# Side-chain preferences of a minibinder against an NlpC/P60 peptidase

The target, a putative phage cell wall peptidase of the NlpC/P60 family from Pseudomonadota: MSARIVAEARGWIGTPYRHGTSAKGAGCDCLGLVRGVWRALEGAEPEAVPPYARHEPGAGETLRDAALRHLREIPPREAKPGDLLLFRLRPNTPARHLGLLSGPASFIHAYEGHGVVESPLGPPWQRRIVAAFALTERIG

The starting design, a 75-residue minibinder: GLSEEERDRVSEEEKREAREAFSREFRRRVAALRRRKGDRVTRRDIARIWHELMAEAMQEADDEELKILDYLFFR

This is the structural model for those sequences.
């Protein structure tokens, strides 16, 4: 399963960033990438995603809560390629960024200005991982 | 003190200025790479420049700068 998730996610590389969307090659945000990979491999998404504001401060941990509804939380050090990473950019704000581990020190994610890319998982990103989830156990 | 919503607001001018500065530096680095490699610059090269610039910004930013980065890039 690990290889199938990573292969699908790599097929999204180059998809432009568009808030609230999940259309391979046409547009997605970080959640939209994860939704698209899930949909491609499972045929459906785990739950409907209501509209969300691009800049909604103080929204709580809605993304982490959604992940916990559908996935087993694991220690980040135990994550393997295909598993989901959750990042918090700033202390005391909700964790709002997602990525998919793609190698021992790389991940695939989407962010504004560049779209879907595979990035090195270097110290600025590693320090900001607040949770990981076993997507490789769930999909398949 | 201020509510979380008030602390998290970023003015439209702050957003525009930060976007422009980031884009300017990104374009500067791409231009420098093109002077060295010409037509051999790849999409992977461009992605590497973007990642390096973002990583540097995240590493060096204070809390107010991180607030602006969060608004611009990580939603």
């Amino acid at each position: 399963m690990s290889a199938r998730i990573v292969a699908e996610a790599r097929g999204w590389i180059g998809t432009p960033y568009r808030h609230g969307t999940s259309a391979k090659g046409a547009g997605c945000d970080c959640l939209g990438l994860v939704r698209g990979v899930w949909r491609a491999l499972e045929g459906a998404e785990p739950e409907a995603v209501p509209p969300y504001a691009r800049h909604e401060p103080g929204a709580g941990e809605t993304l982490r809560d959604a992940a916990l509804r559908h996935l087993r939380e694991i220690p980040p050090r135990e994550a393997k390629p295909g598993d989901l990473l959750l990042f918090r950019l700033r202390p005391n704000t909700p964790a709002r960024h997602l990525g998919l581990l793609s190698g021992p020190a790389s991940f695939i994610h989407a962010y504004e200005g560049h779209g879907v890319v595979e990035s090195p998982l270097g110290p600025p990103w590693q320090r900001r991982i607040v949770a990981a989830f076993a997507l490789t156990e769930r999909i398949g | 003190g201020l509510s979380e919503e008030e602390r998290d607001r970023v003015s439209e001018e702050e957003k525009r200025e930060a976007r422009e500065a980031f884009s300017r530096e990104f374009r500067r680095r791409v231009a420098a790479l093109r002077r060295r490699k010409g037509d051999r610059v790849t999409r992977r090269d461009i992605a590497r420049i973007w990642h390096e610039l973002m990583a540097e910004a995240m590493q060096e930013a204070d809390d107010e700068e991180l607030k602006i980065l969060d608004y611009l890039f990580f939603r």

The site combines a hydrophobic patch, target L89, Y111 and W125, with a basic rim of R90, R96 and R128. The binder's second helix lays W50, H51, M54 and M58 across it, the third brings D63, L66, K67 and D70 toward the arginines, and F74 reaches the patch from the tail. Every structure and outcome here comes from a prediction, and none from an experiment.

1. D63P with F73S is predicted to reduce binding relative to the start, which remains the working design. In helix 3, D63 forms a salt bridge with target R90, and F73 rests against target E112. Proline removes the charge and serine the ring, and the variant cannot be placed reliably.

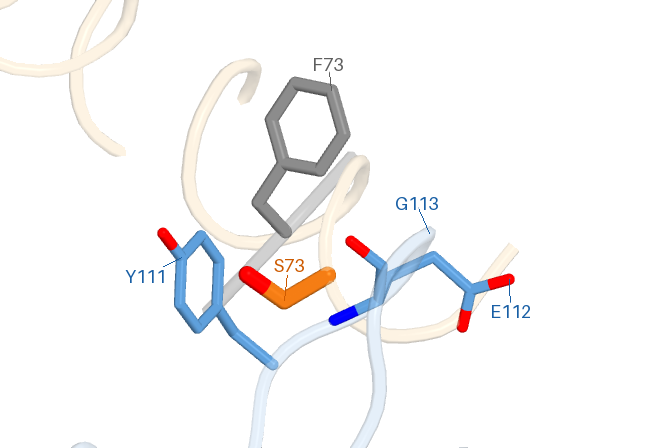
F73S overlaid on the earlier pose, with the old side chain gray, the new one orange, and target Y111, E112 and G113 blue. Dashes in these pictures mark polar contacts in a single prediction; the description keeps to bonds found in a majority of the models.

2. For Q59M with K67N, we'd expect weaker binding than the working design's. Q59 in helix 2 only grazes target P124 and R127, while K67 in helix 3 lies against target R90. Asparagine may be too short for that packing, but without a dependable pose this is conjecture.

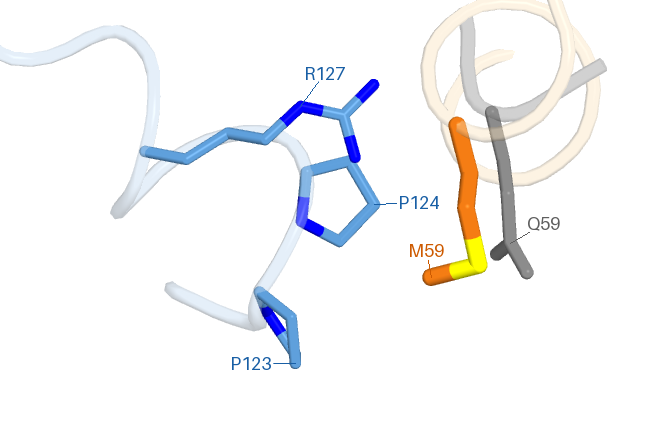
Q59M beside target P123, P124 and R127.

3. Once M58A and F73S are made, the binder is predicted to grip more loosely, and its placement becomes uncertain. M58 sits among target L89, P124, W125 and R128, a space alanine probably cannot fill. F73 loses its ring too, so either substitution could be responsible.

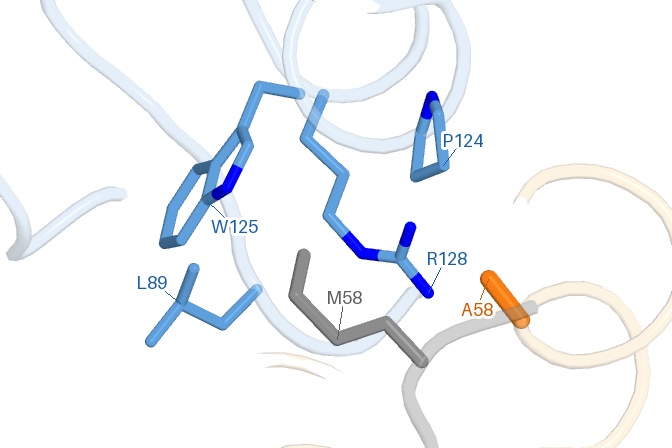
M58A among target L89, P124, W125 and R128.

4. W50Y with D70E far outperforms the working design in modelled binding, and both are carried forward. Y50 keeps tryptophan's packing against target Y111, G113 and H114, but hydrogen-bonds to the target E112 backbone instead of Y111. E70 still touches target L89, though the salt bridge to target R96 is lost, and binder F73 gains contact with target Y111. These modest changes don't readily explain so large a gain.

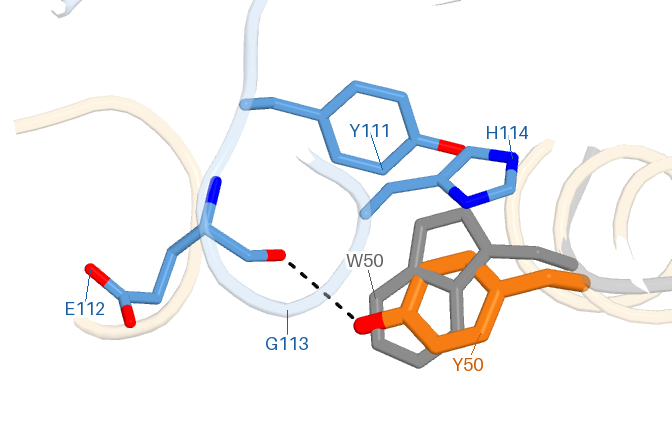
W50Y against target Y111, E112, G113 and H114.

5. K15I with L66N sharply reduces predicted binding, leaving no trustworthy pose. K15 in helix 1 has no stable partner on the target, whereas L66 leans on target R90. Putting a polar amide at that packing position is the likelier cause, though an effect on helix 1 is possible.

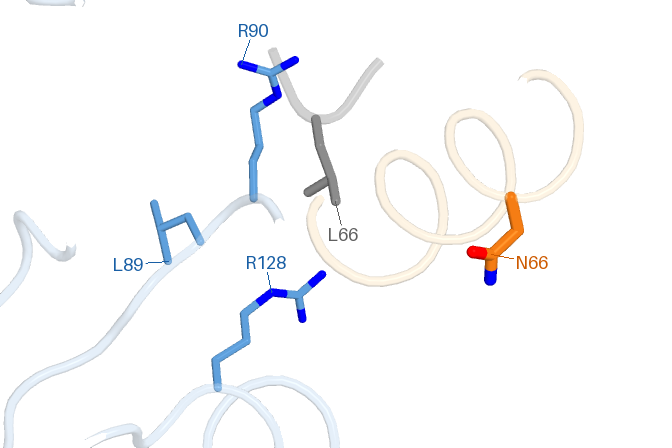
L66N overlaid on the earlier pose, near target L89, R90 and R128.

6. For F73D with R75V, we'd expect much weaker binding. F73 lies against target Y111 and E112, sharing a backbone hydrogen bond with the latter, and the terminal R75 touches target H55. The variant's position is unresolved, but aspartate would plausibly lose the ring's packing and repel target E112.

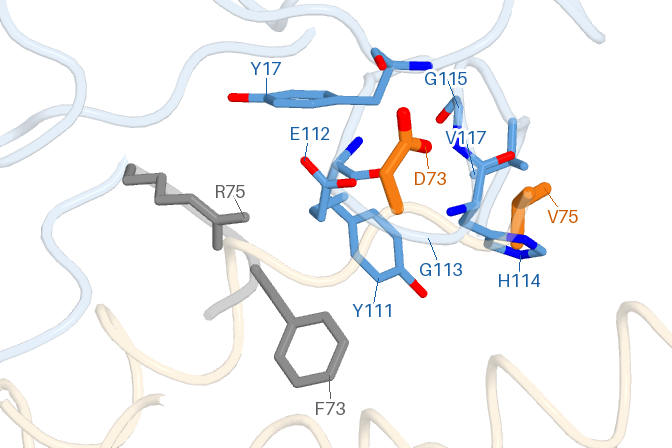
F73D and R75V overlaid on the earlier pose, near target Y17, Y111, E112 and H114.

7. With K67F and F74M in place, the computed grip is far looser and no clear docking emerges. F74 nestles among target L89, H97, Y111 and W125, where a flexible methionine may be a poor replacement for a flat ring. Added bulk at binder position 67, beside target R90, could also matter.

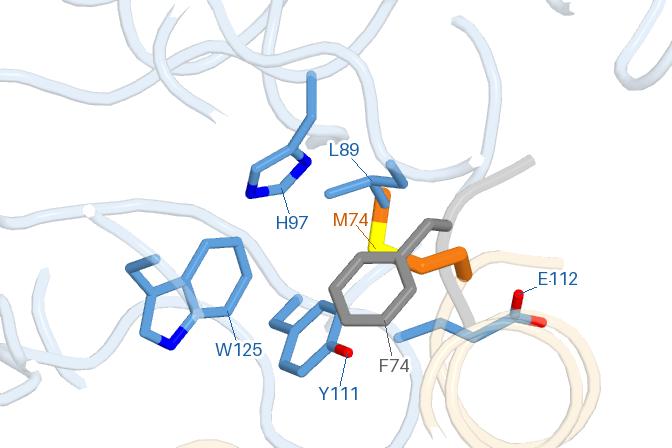
F74M among target L89, H97, Y111 and W125.

8. H51N with K67Q falls far short of the working design in predicted binding. H51 hydrogen-bonds to target S119 and touches P120 next to it, while K67 flanks target R90. Both replacements are shorter and may not reach these partners, although the model is too uncertain to show it.

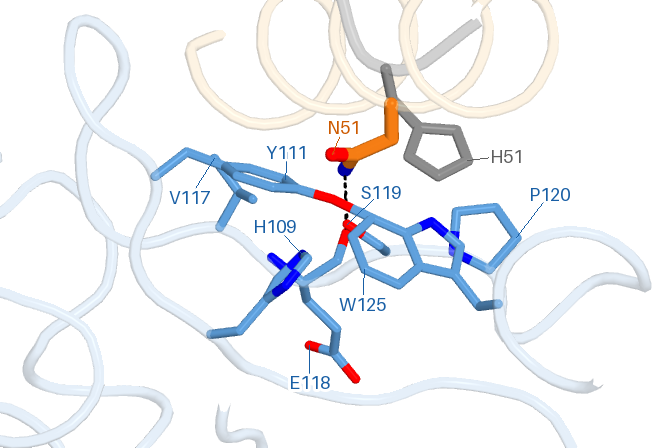
H51N near target Y111, S119 and P120.

9. Y50W with M58L is predicted to improve binding, and this becomes the working design, still carrying E70. The restored tryptophan regains its hydrogen bond to target Y111. L58 keeps methionine's contacts with target W125 and R128 but leaves P124. Elsewhere, binder Q59 gains a hydrogen bond to target R127, and binder R75 bonds to the backbone of target H55 and E56, while binder H51 loses its bond to target S119. Neither substitution can take the credit alone.

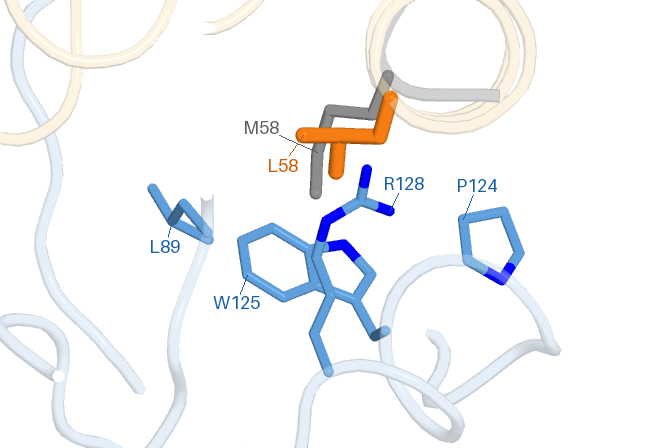
M58L among target L89, P124, W125 and R128.

10. For D63N with E70R, we'd expect far weaker binding than the new working design's. D63 pairs with target R90, and E70 now pairs with target R96. Neutralizing one acid and reversing the other probably turns attraction into repulsion, and no convincing complex results.

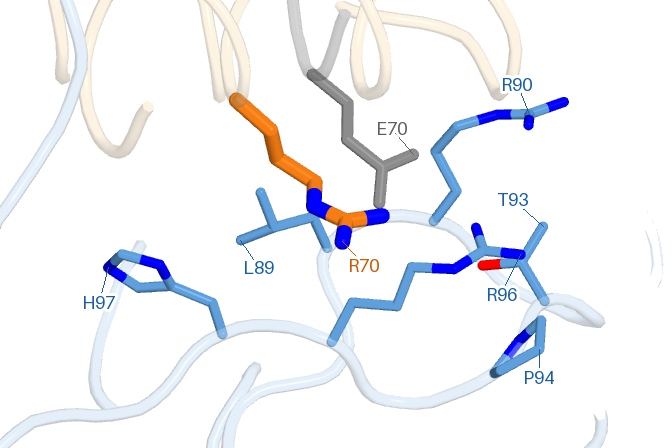
E70R overlaid on the earlier pose, near target L89, R90 and R96.

11. Once K67E and R75Y are made, the predicted grip loosens, though the pose stays well defined. E67 still lies against target R90, so that contact does not require lysine. Y75 rests on target R54, H55 and P57 and bonds through its backbone to target Y17, but gives up arginine's hydrogen bonds to target R54, H55 and E56. The salt bridge from binder D8 to target R90 also goes, as does the bond from binder Q59 to target R127. These losses may outweigh the added packing.

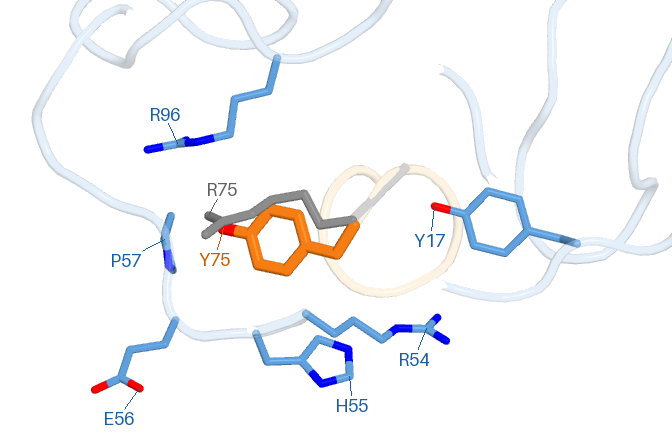
R75Y beside target Y17, R54, H55, E56 and P57.

12. H51L with L58E greatly underperforms the working design in modelled binding and has no settled orientation. H51 had touched target S119 and P120, and L58 target W125 and R128. Despite the nearby arginine, partly burying a carboxylate beside tryptophan is probably costly, and losing the histidine may add to that.

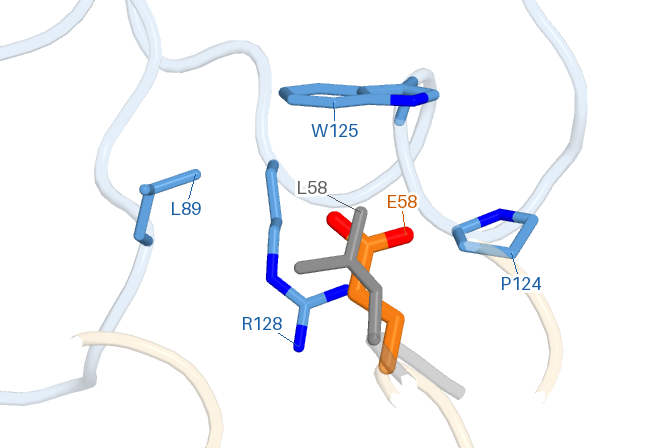
L58E overlaid on the earlier pose, among target L89, P124, W125 and R128.

13. W50Y with L66D is predicted to cut binding severely, with no reliable placement. W50 had packed against target Y111 and H114, but tyrosine was accommodated there in trial 4, so suspicion falls on L66D. Target R90 may offer position 66 a surface to pack against more than a charge to pair with.

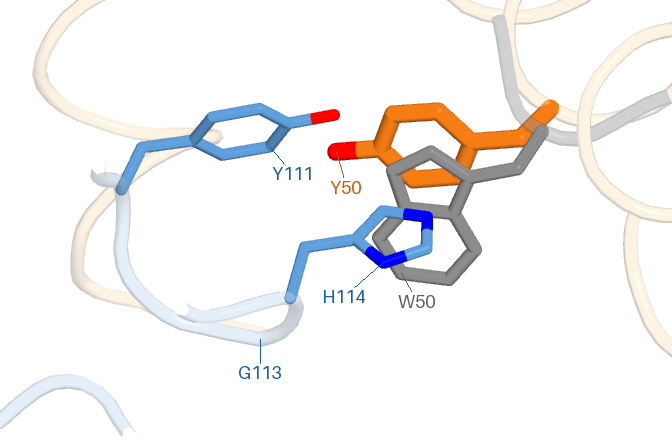
W50Y overlaid on the earlier pose, against target Y111, G113 and H114.

14. For K67M with E70K, expected binding is much weaker, and the new contacts cannot be read. Methionine could in principle mimic K67's packing against target R90. Lysine at 70, however, replaces the acidic partner of target R96 with a like charge, the same probable liability as in trial 10.

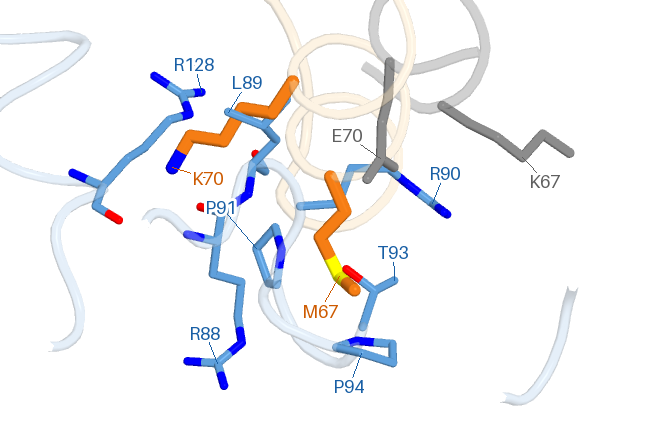
K67M and E70K overlaid on the earlier pose, near target R88, L89 and R90.

15. Once A47D and Y71N are made, the binder is predicted to grip more tightly, and both join the working design. A47 in helix 2 had no persistent contact, whereas D47 hydrogen-bonds to target H114 and touches V117. N71 in helix 3 gives up tyrosine's contact with target H55. Binder H51 gains hydrogen bonds to target Y111 and S119, while W50 loses its bond to target Y111, and F73 its backbone bond to target E112 and its packing with Y111. The new polar contacts on helix 2 plausibly drive the gain, but A47D is not tested alone.

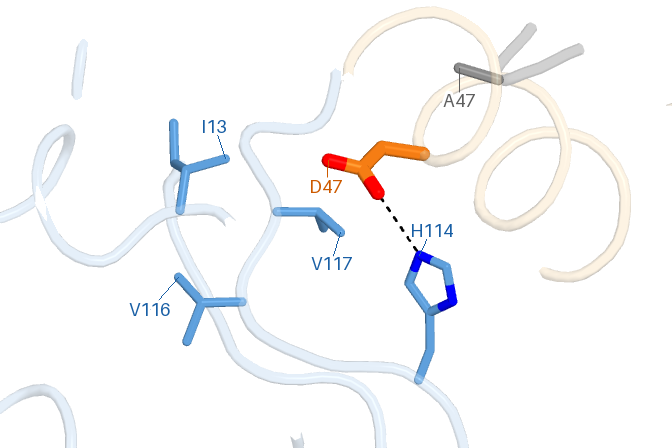
A47D beside target I13, H114, V116 and V117.

16. H51I with L66V trails the working design by a wide margin in computed binding and cannot be positioned with confidence. An isoleucine side chain cannot make H51's hydrogen bonds to target Y111, S119 and the P120 backbone, and valine may fall short of target R90. Both are also beta-branched, which can strain a helix.

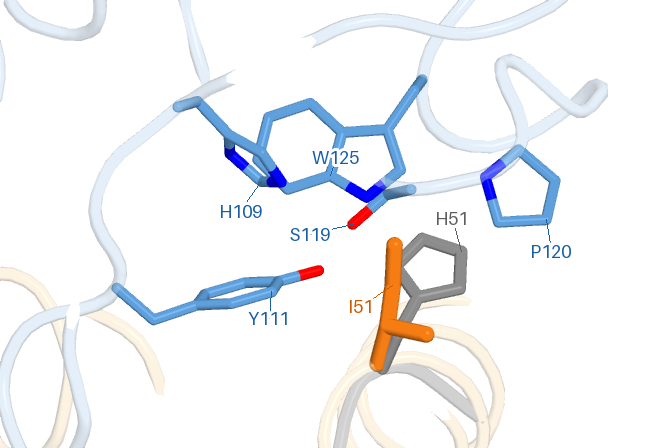
H51I overlaid on the earlier pose, near target Y111, S119 and P120.

17. L58E with E70D greatly reduces predicted binding and leaves the pose in doubt. L58 now sits against target L89, W125 and R128, and E70 forms a salt bridge with target R90. Aspartate shortens that reach but was accommodated in the starting design, so a charge in the hydrophobic patch seems the larger problem.

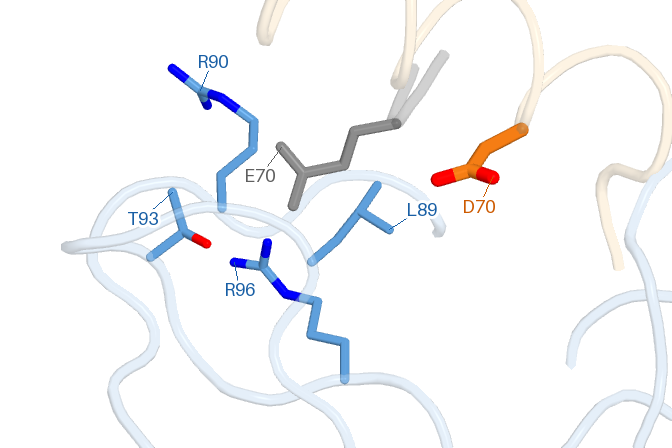
E70D overlaid on the earlier pose, near target L89, R90, T93 and R96.

18. For D47F with E70Q, we'd expect far weaker binding. Phenylalanine cannot reproduce D47's hydrogen bond to target H114, and glutamine lacks the charge for E70's salt bridge with target R90. No credible pose remains, and the two effects cannot be separated.

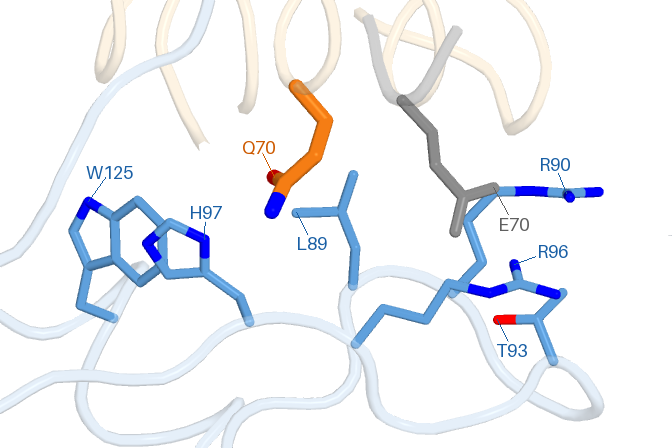
E70Q overlaid on the earlier pose, near target L89, R90 and R96.

The best design overall is the one from trial 15: GLSEEERDRVSEEEKREAREAFSREFRRRVAALRRRKGDRVTRRDIDRIWHELMAEALQEADDEELKILENLFFR

It differs from the start by A47D, M58L, D70E and Y71N, and is predicted to bind far better, with a confidently modelled interface.

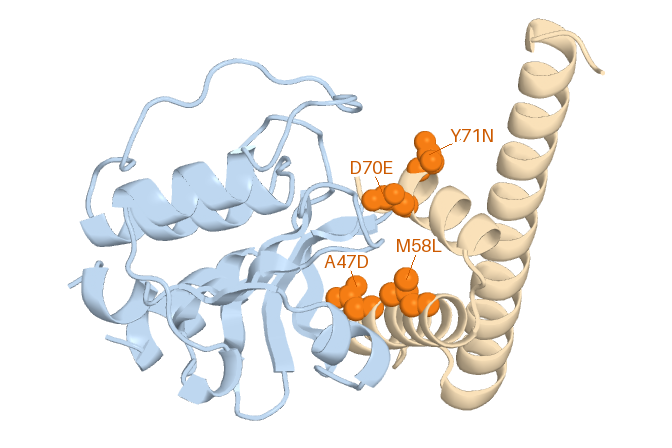
The final complex, with the target pale blue, the binder pale orange, and side chains that differ from the start as orange spheres.

The predictions favor a binder that covers the target's L89, Y111 and W125 with hydrophobic side chains: tryptophan or tyrosine at 50, methionine at 54, leucine or methionine at 58, and phenylalanine at 74. Beside that core they favor polar partners, with D47 meeting target H114 and H51 meeting target Y111 and S119. On helix 3, they favor L66 and K67 lying against target R90, and an acid at 70, glutamate in the best design, within reach of target R90 or R96.

They disfavor a charge at binder position 58, a positive or neutral residue at 70, short or polar residues at 66, and replacement of H51, D63 or the rings at 73 and 74. Because every substitution comes paired with another, these preferences are inferences, firmest where several variants agree.